Scientist: The target is ribosomal RNA large subunit methyltransferase M from Colwellia psychrerythraea: MTSIVLFCRPGFEKECGAEIQEKAAWNEMYGYLELKINQGLVFFHLHESAHGEALMNKLPLKRLIFARQWFVTVTDKIDLPDYNRVEAITEALGNDWQYSDLRMEMADDNDGKSLSKFCRKLSVPLRQALRKNKVLTQKGNNSADDPEGAILHALFLSGQEVILGFSLARNSSPHVMGIPRLKFPSASPSRSTLKLDEAFLHFIPRDEWDERLTSGMNAVDLGSAPGGWTYQLVRRGMMVTAIDNGLMAESLMETGQVKHKMMDGFKYVPLKQNVYWLVCDMIEKPQRVAKLMSEWLLHGHCKEAMFNLKLPMKGRYQQVTNDLQTIKDAFTKHNVKYELYAKHLYYDREEVTVHARLLSPAPLRAKE

The starting design is a 74-residue minibinder: MEGLSEEERRRLRDFMEEALFEFFREQSDADENKELYWEFLRAESTGSLDALVALVEAHPELAAHLRRFARRRS

Modelled complex:
């Protein structure tokens, strides 16, 4: 039986499941869900085995809001012996296919995290055996080096149970389990800084950073205090206008790169048309935030926007879909080309992060 | 909270946030629950352990849930 395995934040399995089922159906690919509630895993069991590879090719992972990582199963669950686990895996996998890299993965819960040391120890002899059998390439440790390569996934349900599968390097997360290992910078005044750090890593291709995350850019941070998101802009050499009635951290103000304006972020209008980045982590109704972001872009007040949309307690997938549709409708009404992507990032909680930019000139005059 | 190291304060904050997010996922969408949810989101956004403690002290249902959550995790 061929399945799609999806990794999500624990507690969001229903949203992740609803999304894959709906978006697979757009491609006329059907199956049924098995939700691993509070483990951050969703199994989408396909009615037709050929649809696994087909879906991996046709549906971009970047269009799945609630999935961090995914793979197509090539084995059913394998029971591993106490000895010779590597041999059991290599025999079950065979040598008919070649992979450019290996991901050792586990559930995102306490039981799964306890397998981390086991996976690290097993990885060494497993990689050696796979290379010896020519199942793993000699060079395949970086997806950027082989974007057309396939990635082997080994999901350990326990020390005795594993599921093997593949993803395409060009259509999977470069991170094990889709989890970037970001270090909290001690210089940041808030842990919210990790949300924007991950957002830039996720939404902006690394080879475009020199053009889109450039020292000297002007940025605006709406709802900025105490400055976790402002810190990410400042450390990249940007000049930041921080809009919040609350106080900014002194360490950020001392940089000389921050101008603090104590006012309502919904009322601020920039004086000049020289802002590249708008960022917004305001705690507000998502429809209001979505409208504000689209207005900034349509009026040419920024080139790119990175923002959070807070999730309700219930109907979270439908609410995000509606909020994004409101933005799409505004862009379509003004006949602009655009990029708009959303992801429930690892460092997000009850919110999704959205990136938006116009690919056409802004159609409306700057507000006064 | 007296006598807690900075590391202990951060761990307690993370623990309380996880517990309170669980609480709200279990609630109905009645208006009073929605209003409390927004209070929680504002307290959580400050990054302040003291803000979360104040919220829990003001709402006995949150305190009760936090104690149940702690027992399940011990």
């Amino acid at each position: 039986m061929t399945s799609i395995v999806l990794f999500c934040r624990p507690g969001f399995e229903k949203e992740c499941g609803a999304e894959i089922q709906e978006k697979a159906a757009w491609n006329e690919m059907y199956g049924y869900l098995e939700l691993k509630i509070n483990q951050g895993l969703v199994f989408f069991h396909l009615h037709e085995s050929a649809h696994g590879e087909a879906l991996m090719n046709k549906l971009p992972l970047k269009r799945l809001i609630f999935a961090r990582q995914w793979f197509v199963t090539v084995t059913d669950k394998i029971d591993l012996p106490d000895y010779n686990r590597v041999e059991a895996i290599t025999e079950a996998l065979g040598n008919d296919w070649q992979y450019s890299d290996l991901r050792m993965e586990m559930a995102d819960d306490n039981d799964g995290k306890s397998l981390s040391k086991f996976c690290r120890k097993l990885s060494v002899p497993l990689r050696q055996a796979l290379r010896k059998n020519k199942v793993l390439t000699q060079k395949g440790n970086n997806s950027a080096d082989d974007p057309e390569g396939a990635i082997l996934h080994a999901l350990f349900l326990s020390g005795q149970e594993v599921i093997l599968g593949f993803s395409l390097a060009r259509n999977s997360s470069p991170h094990v389990m889709g989890i970037p290992r970001l270090k909290f910078p001690s210089a940041s005044p808030s842990r919210s800084t990790l949300k924007l750090d991950e957002a830039f890593l996720h939404f902006i291709p690394r080879d475009e950073w020199d053009e889109r995350l450039t020292s000297g850019m002007n940025a605006v941070d709406l709802g900025s205090a105490p400055g976790g998101w402002t810190y990410q802009l400042v450390r990249r050499g940007m000049m930041v206008t921080a809009i919040d009635n609350g106080l900014m951290a002194e360490s950020l103000m001392e940089t000389g790169q921050v101008k603090h304006k104590m006012m309502d972020g919904f009322k601020y209008v920039p004086l000049k048309q020289n802002v590249y980045w708008l960022v917004c982590d305001m705690i507000e109704k998502p429809q209001r935030v979505a409208k504000l972001m689209s207005e900034w872009l349509l009026h040419g007040h920024c080139k790119e926007a990175m923002f959070n949309l807070k999730l309700p307690m219930k109907g979270r997938y439908q609410q995000v879909t509606n909020d994004l549709q409101t933005i799409k409708d505004a862009f379509t009404k003004h006949n602009v080309k655009y990029e708009l992507y959303a992801k429930h990032l690892y460092y997000d909680r009850e919110e999704v992060t959205v990136h938006a930019r116009l690919l056409s000139p802004a159609p409306l005059r700057a507000k006064e | 909270m007296e006598g807690l190291s900075e590391e202990e304060r951060r761990r307690l904050r993370d623990f309380m946030e996880e517990a309170l997010f669980e609480f709200f996922r279990e609630q109905s969408d009645a208006d009073e629950n929605k209003e409390l949810y927004w209070e929680f989101l504002r307290a959580e956004s400050t990054g302040s352990l003291d803000a979360l403690v104040a919220l829990v002290e003001a709402h006995p249902e949150l305190a009760a849930h936090l104690r149940r959550f702690a027992r399940r995790r011990s």

How does it sit?

Colleague: All structures and binding outcomes here are computed estimates, and none has been measured. The binder lays its first two helices against a site made mostly of loops. On helix 1, E17 pairs with target R349, F21 rests against R349 and E350, and F24 meets M313. Helix 2 brings Y37, W38, R42 and S45 to the target's loops around I283 and P312.

Scientist: Take F24T, replacing the helix 1 ring that lies on target M313. Is predicted binding better, worse or the same?

Colleague: Worse, so we keep the starting design. The variant has no reliable pose, but threonine is probably too short to cover the methionine, and it suits helices less well.

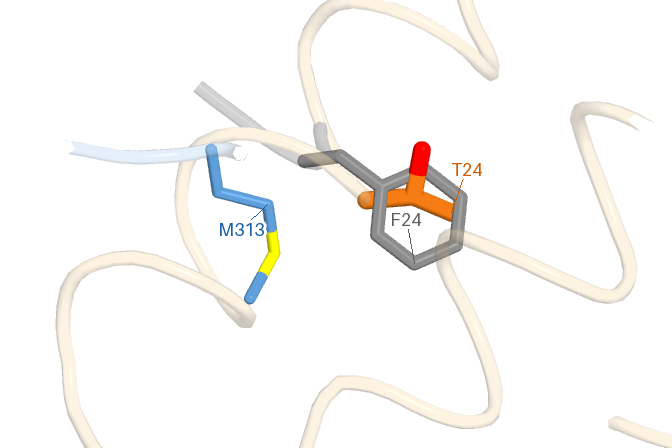
F24T laid onto the earlier pose beside M313, with the old side chain gray, the new one orange and the target's residues blue. Only one of the repeated predictions is pictured each time, with dashes for its possible hydrogen bonds; only those that persist from model to model count as bonds in the text.

Scientist: R25, also on helix 1, forms a salt bridge with target E350 and a backbone hydrogen bond to K314, and sits near R316. Judge R25L: does predicted binding drop?

Colleague: No, it climbs, making this the best design so far. Leucine loses the salt bridge but keeps the backbone bond. Elsewhere, binder R10 reaches target R191, D14 pairs with R349, and F21 meets F12. Removing a positive charge beside R316 may outweigh the lost pairing.

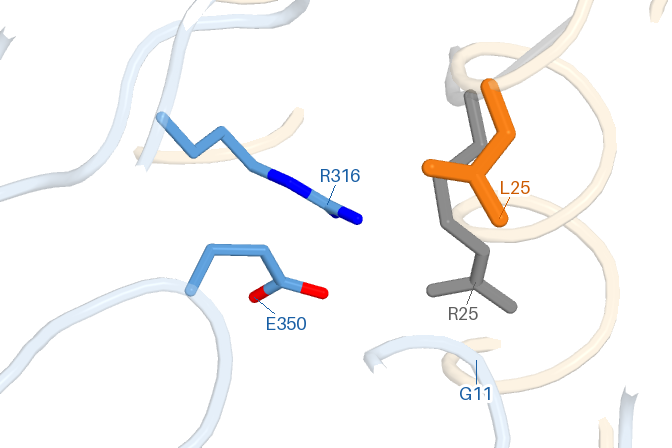
R25L with target G11, R316 and E350.

Scientist: W38 on helix 2 spreads across target I283, E284 and K285. I'm deciding whether to order W38Q. Is it predicted to bind better or worse than the best design so far?

Colleague: Far worse, with no trustworthy placement. Glutamine presumably cannot supply the broad, flat surface that tryptophan lays over that loop.

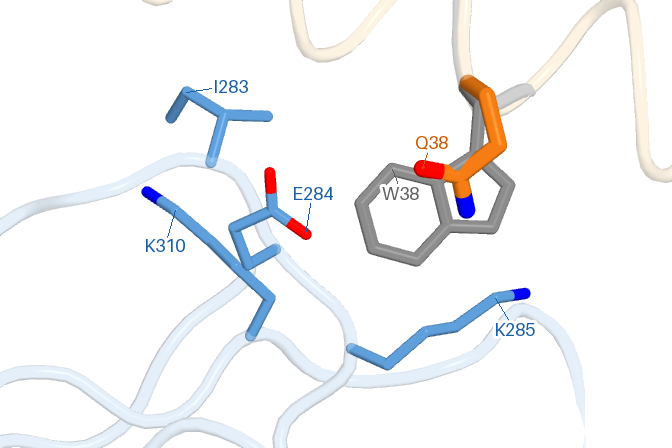
W38Q laid onto the earlier pose, with target I283, E284, K285 and K310.

Scientist: D29, in the loop after helix 1, leans on target K314. Would you expect D29F to loosen the hold?

Colleague: Yes, the modelled hold loosens greatly, and the pose becomes uncertain. A bulky ring gives up the negative charge beside that lysine and may also disturb the binder's turn.

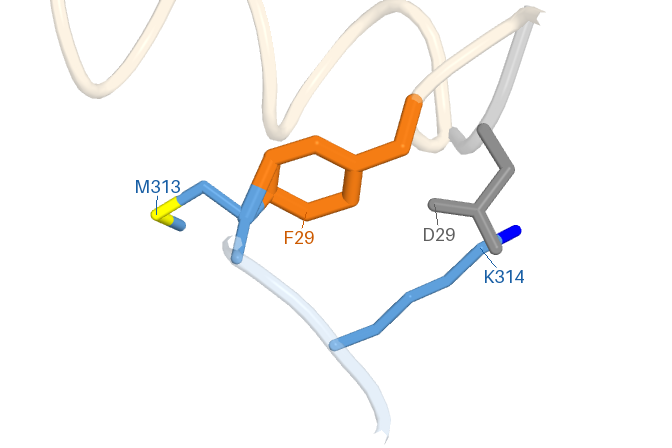
D29F with target M313 and K314.

Scientist: F40 on helix 2 rests against target E350. Does F40R come out better, worse or the same?

Colleague: Far worse in the prediction, with no dependable pose. Arginine beside glutamate sounds attractive, but the ring may provide packing that a flexible, charged chain cannot.

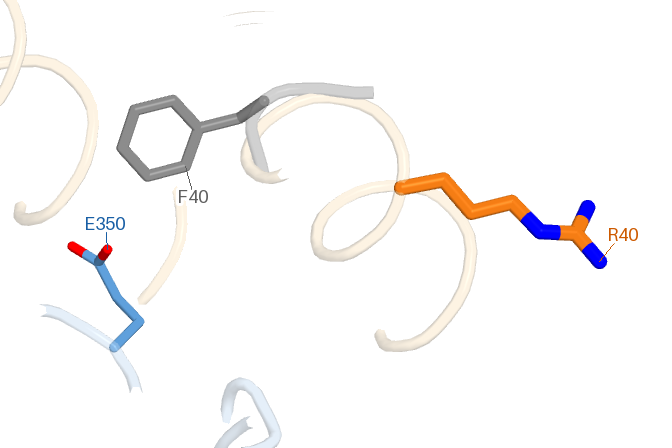
F40R laid onto the earlier pose, with target E350.

Scientist: Further along helix 2, S45 touches target I283. Does computed binding fall with S45K?

Colleague: No, it rises sharply, and this becomes the best design so far. Lysine hydrogen-bonds to the target backbone at G223 and A225 and lies against D281 and I283. Its length probably lets the amine reach carbonyl oxygens that serine cannot. Helix 1 contacts shift too: D14 trades R349 for R191, E18 pairs with R349, F21 gains R9, and R10 and R13 leave R191.

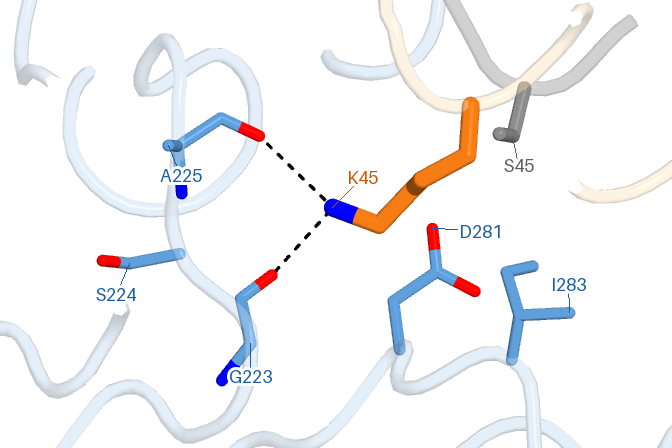
S45K with target G223, S224, A225, D281 and I283.

Scientist: Binder F21 now sits among target R9, F12, R349 and E350. If I ordered F21Y, should I expect better or worse binding?

Colleague: Predicted binding is far worse, and the pose is unreliable. Tyrosine adds only a hydroxyl, so the spot may be too snug for it or lack a hydrogen-bond partner.

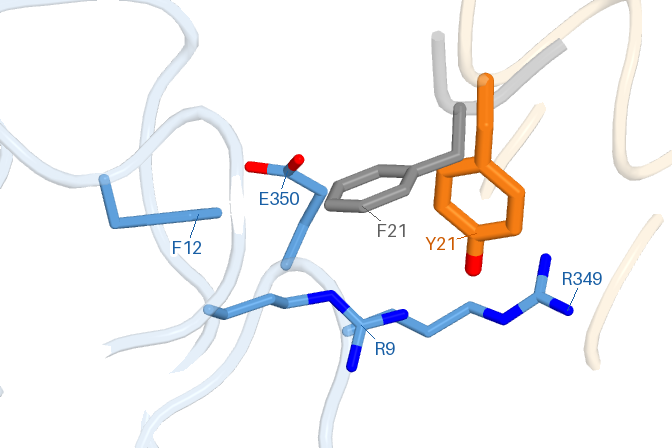
F21Y with target R9, F12, R349 and E350.

Scientist: R42 on helix 2 lies against target I283. Would R42A weaken the grip?

Colleague: Yes, the predicted grip weakens. Alanine only grazes I283, suggesting that arginine's long carbon stem helps cover it.

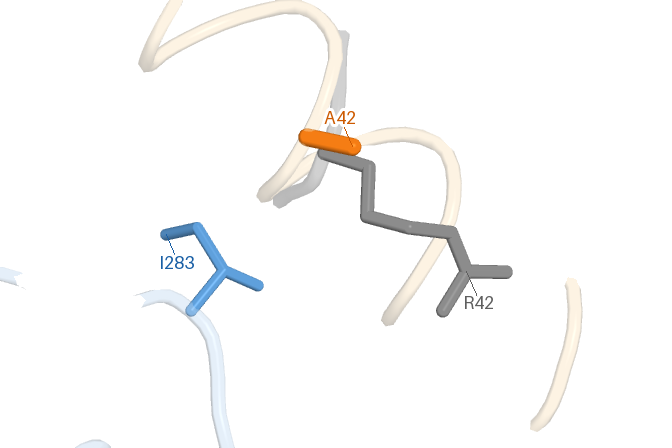
R42A with target I283.

Scientist: This step is E2P+A30D+D31E+K45S. Binder loop residue E2 has no lasting contact, and A30, in another loop, brushes target M313. On helix 2, D31 pairs with K314 and K45 holds the backbone at G223 and A225. Better, worse or the same?

Colleague: Worse, as computed. P2, D30 and E31 make no lasting contact, and S45 touches only I283. On helix 1, D14 returns to R349, while E18 loses it and F21 loses R9. Undoing the lysine is a likely contributor, given the S45K step, but the lost K314 pairing could matter too.

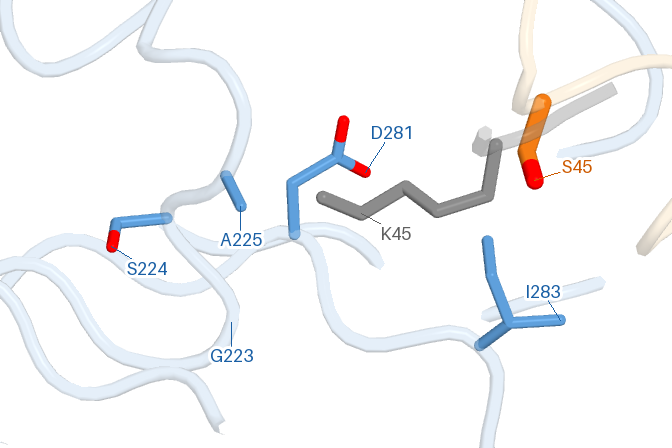
K45S with target G223, S224, A225, D281 and I283.

Scientist: Consider E18D+D29E+N33L+L41M. E18 on helix 1 pairs with target R349, and loop residue D29 now just skims K314. On helix 2, N33 touches M313 and L41 touches E350. Does predicted binding drop?

Colleague: No, it climbs, so all four replacements enter the best design so far. D18 keeps its salt bridge, E29 forms one with K314, L33 stays against M313, and M41 reaches K310 as well as E350. Longer reach at 29 and 41 and a greasier partner for M313 could all help, but no replacement can be credited alone.

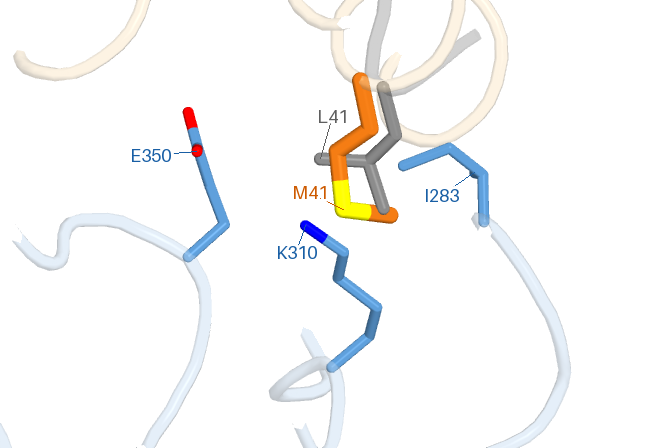
L41M with target I283, K310 and E350.

Scientist: R73, on helix 4, makes only glancing contact with target N110. Is R73K worth ordering for better binding?

Colleague: Predicted binding is about the same, so R73 stays. Lysine hydrogen-bonds to N110, and binder D14 settles against R191, but a bond at the interface's edge may add little over contact with water.

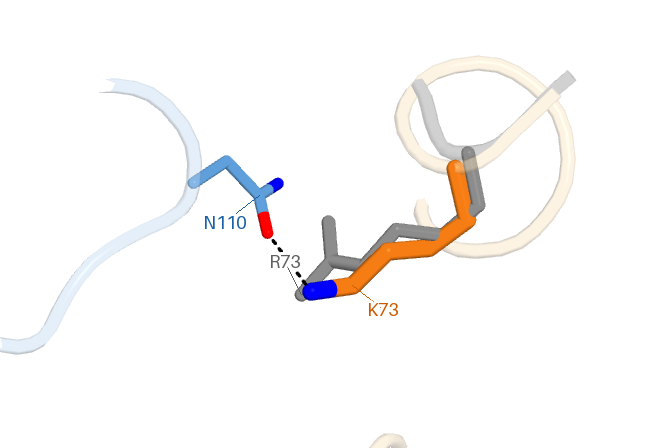
R73K with target N110.

Scientist: E44 on helix 2 pairs with target R349 but sits near the like-charged E350. Would you expect E44K to loosen the hold?

Colleague: No, the modelled hold is essentially unchanged, and E44 stays. Lysine pairs with E350 instead, while binder E17 loses its bridge to R349 and D14 settles against R191. The gains and losses plausibly cancel.

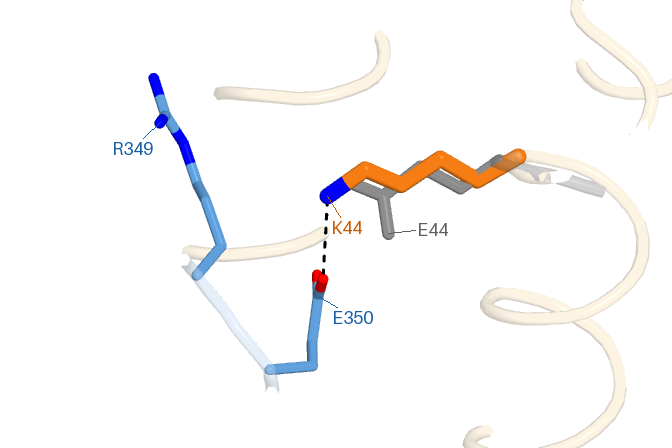
E44K with target R349 and E350.

Scientist: What about F21I, in that helix 1 spot among target R9, F12, R349 and E350? Better, worse or the same?

Colleague: Far worse, by prediction. Isoleucine keeps only the E350 contact. Taken with tyrosine, this suggests the site needs phenylalanine's particular shape, and being hydrophobic or aromatic is not enough.

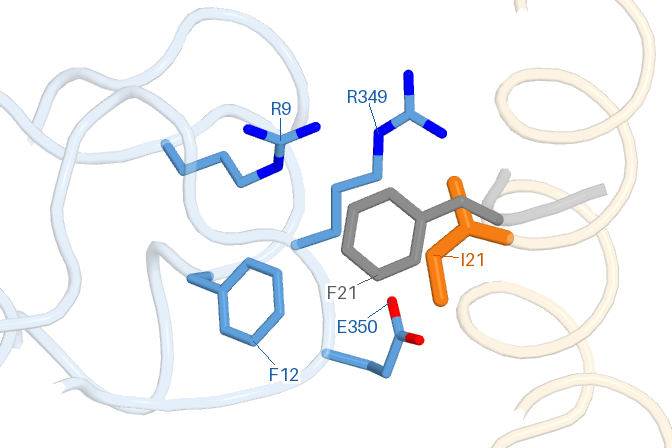
F21I with target R9, F12, R349 and E350.

Scientist: Which design is best overall?

Colleague: The one carrying E18D+R25L+D29E+N33L+L41M+S45K. It is predicted to bind far better than the start, with a confidently modelled interface: MEGLSEEERRRLRDFMEDALFEFFLEQSEADELKELYWEFMRAEKTGSLDALVALVEAHPELAAHLRRFARRRS

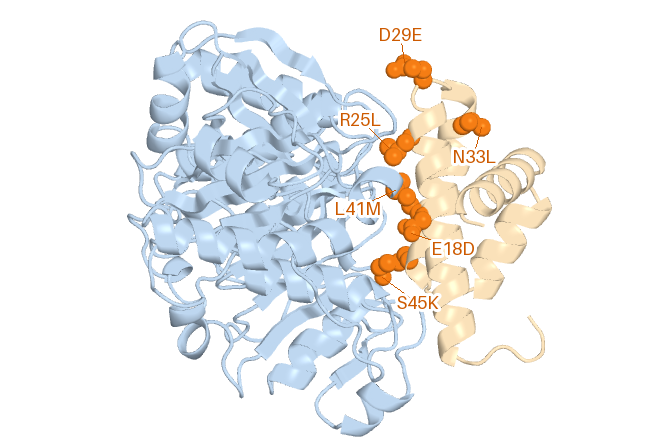
The whole final complex, with the target pale blue, the binder pale orange and side chains that differ from the start as orange spheres.

Scientist: So what does this target want from a binder?

Colleague: The predictions favor aromatic packing from binder F21, F24, W38 and F40, with long side chains around target I283: arginine at 42, and lysine at 45 reaching the backbone of G223 and A225. At 25, they prefer leucine, which ends up against target F12, to arginine near R316.

In the best model, acidic binder residues 14, 17 and 18 meet target R191 or R349, and 29 and 31 meet K314. L33, Y37 and M41 line the loop from K310 to M313, though none was tested alone. Position 44 tolerates either charge, and 73 takes arginine or lysine.

The predictions argue against replacing those four aromatics, even with the closely related tyrosine at 21, against shortening 42 or 45, and against a bulky ring at 29.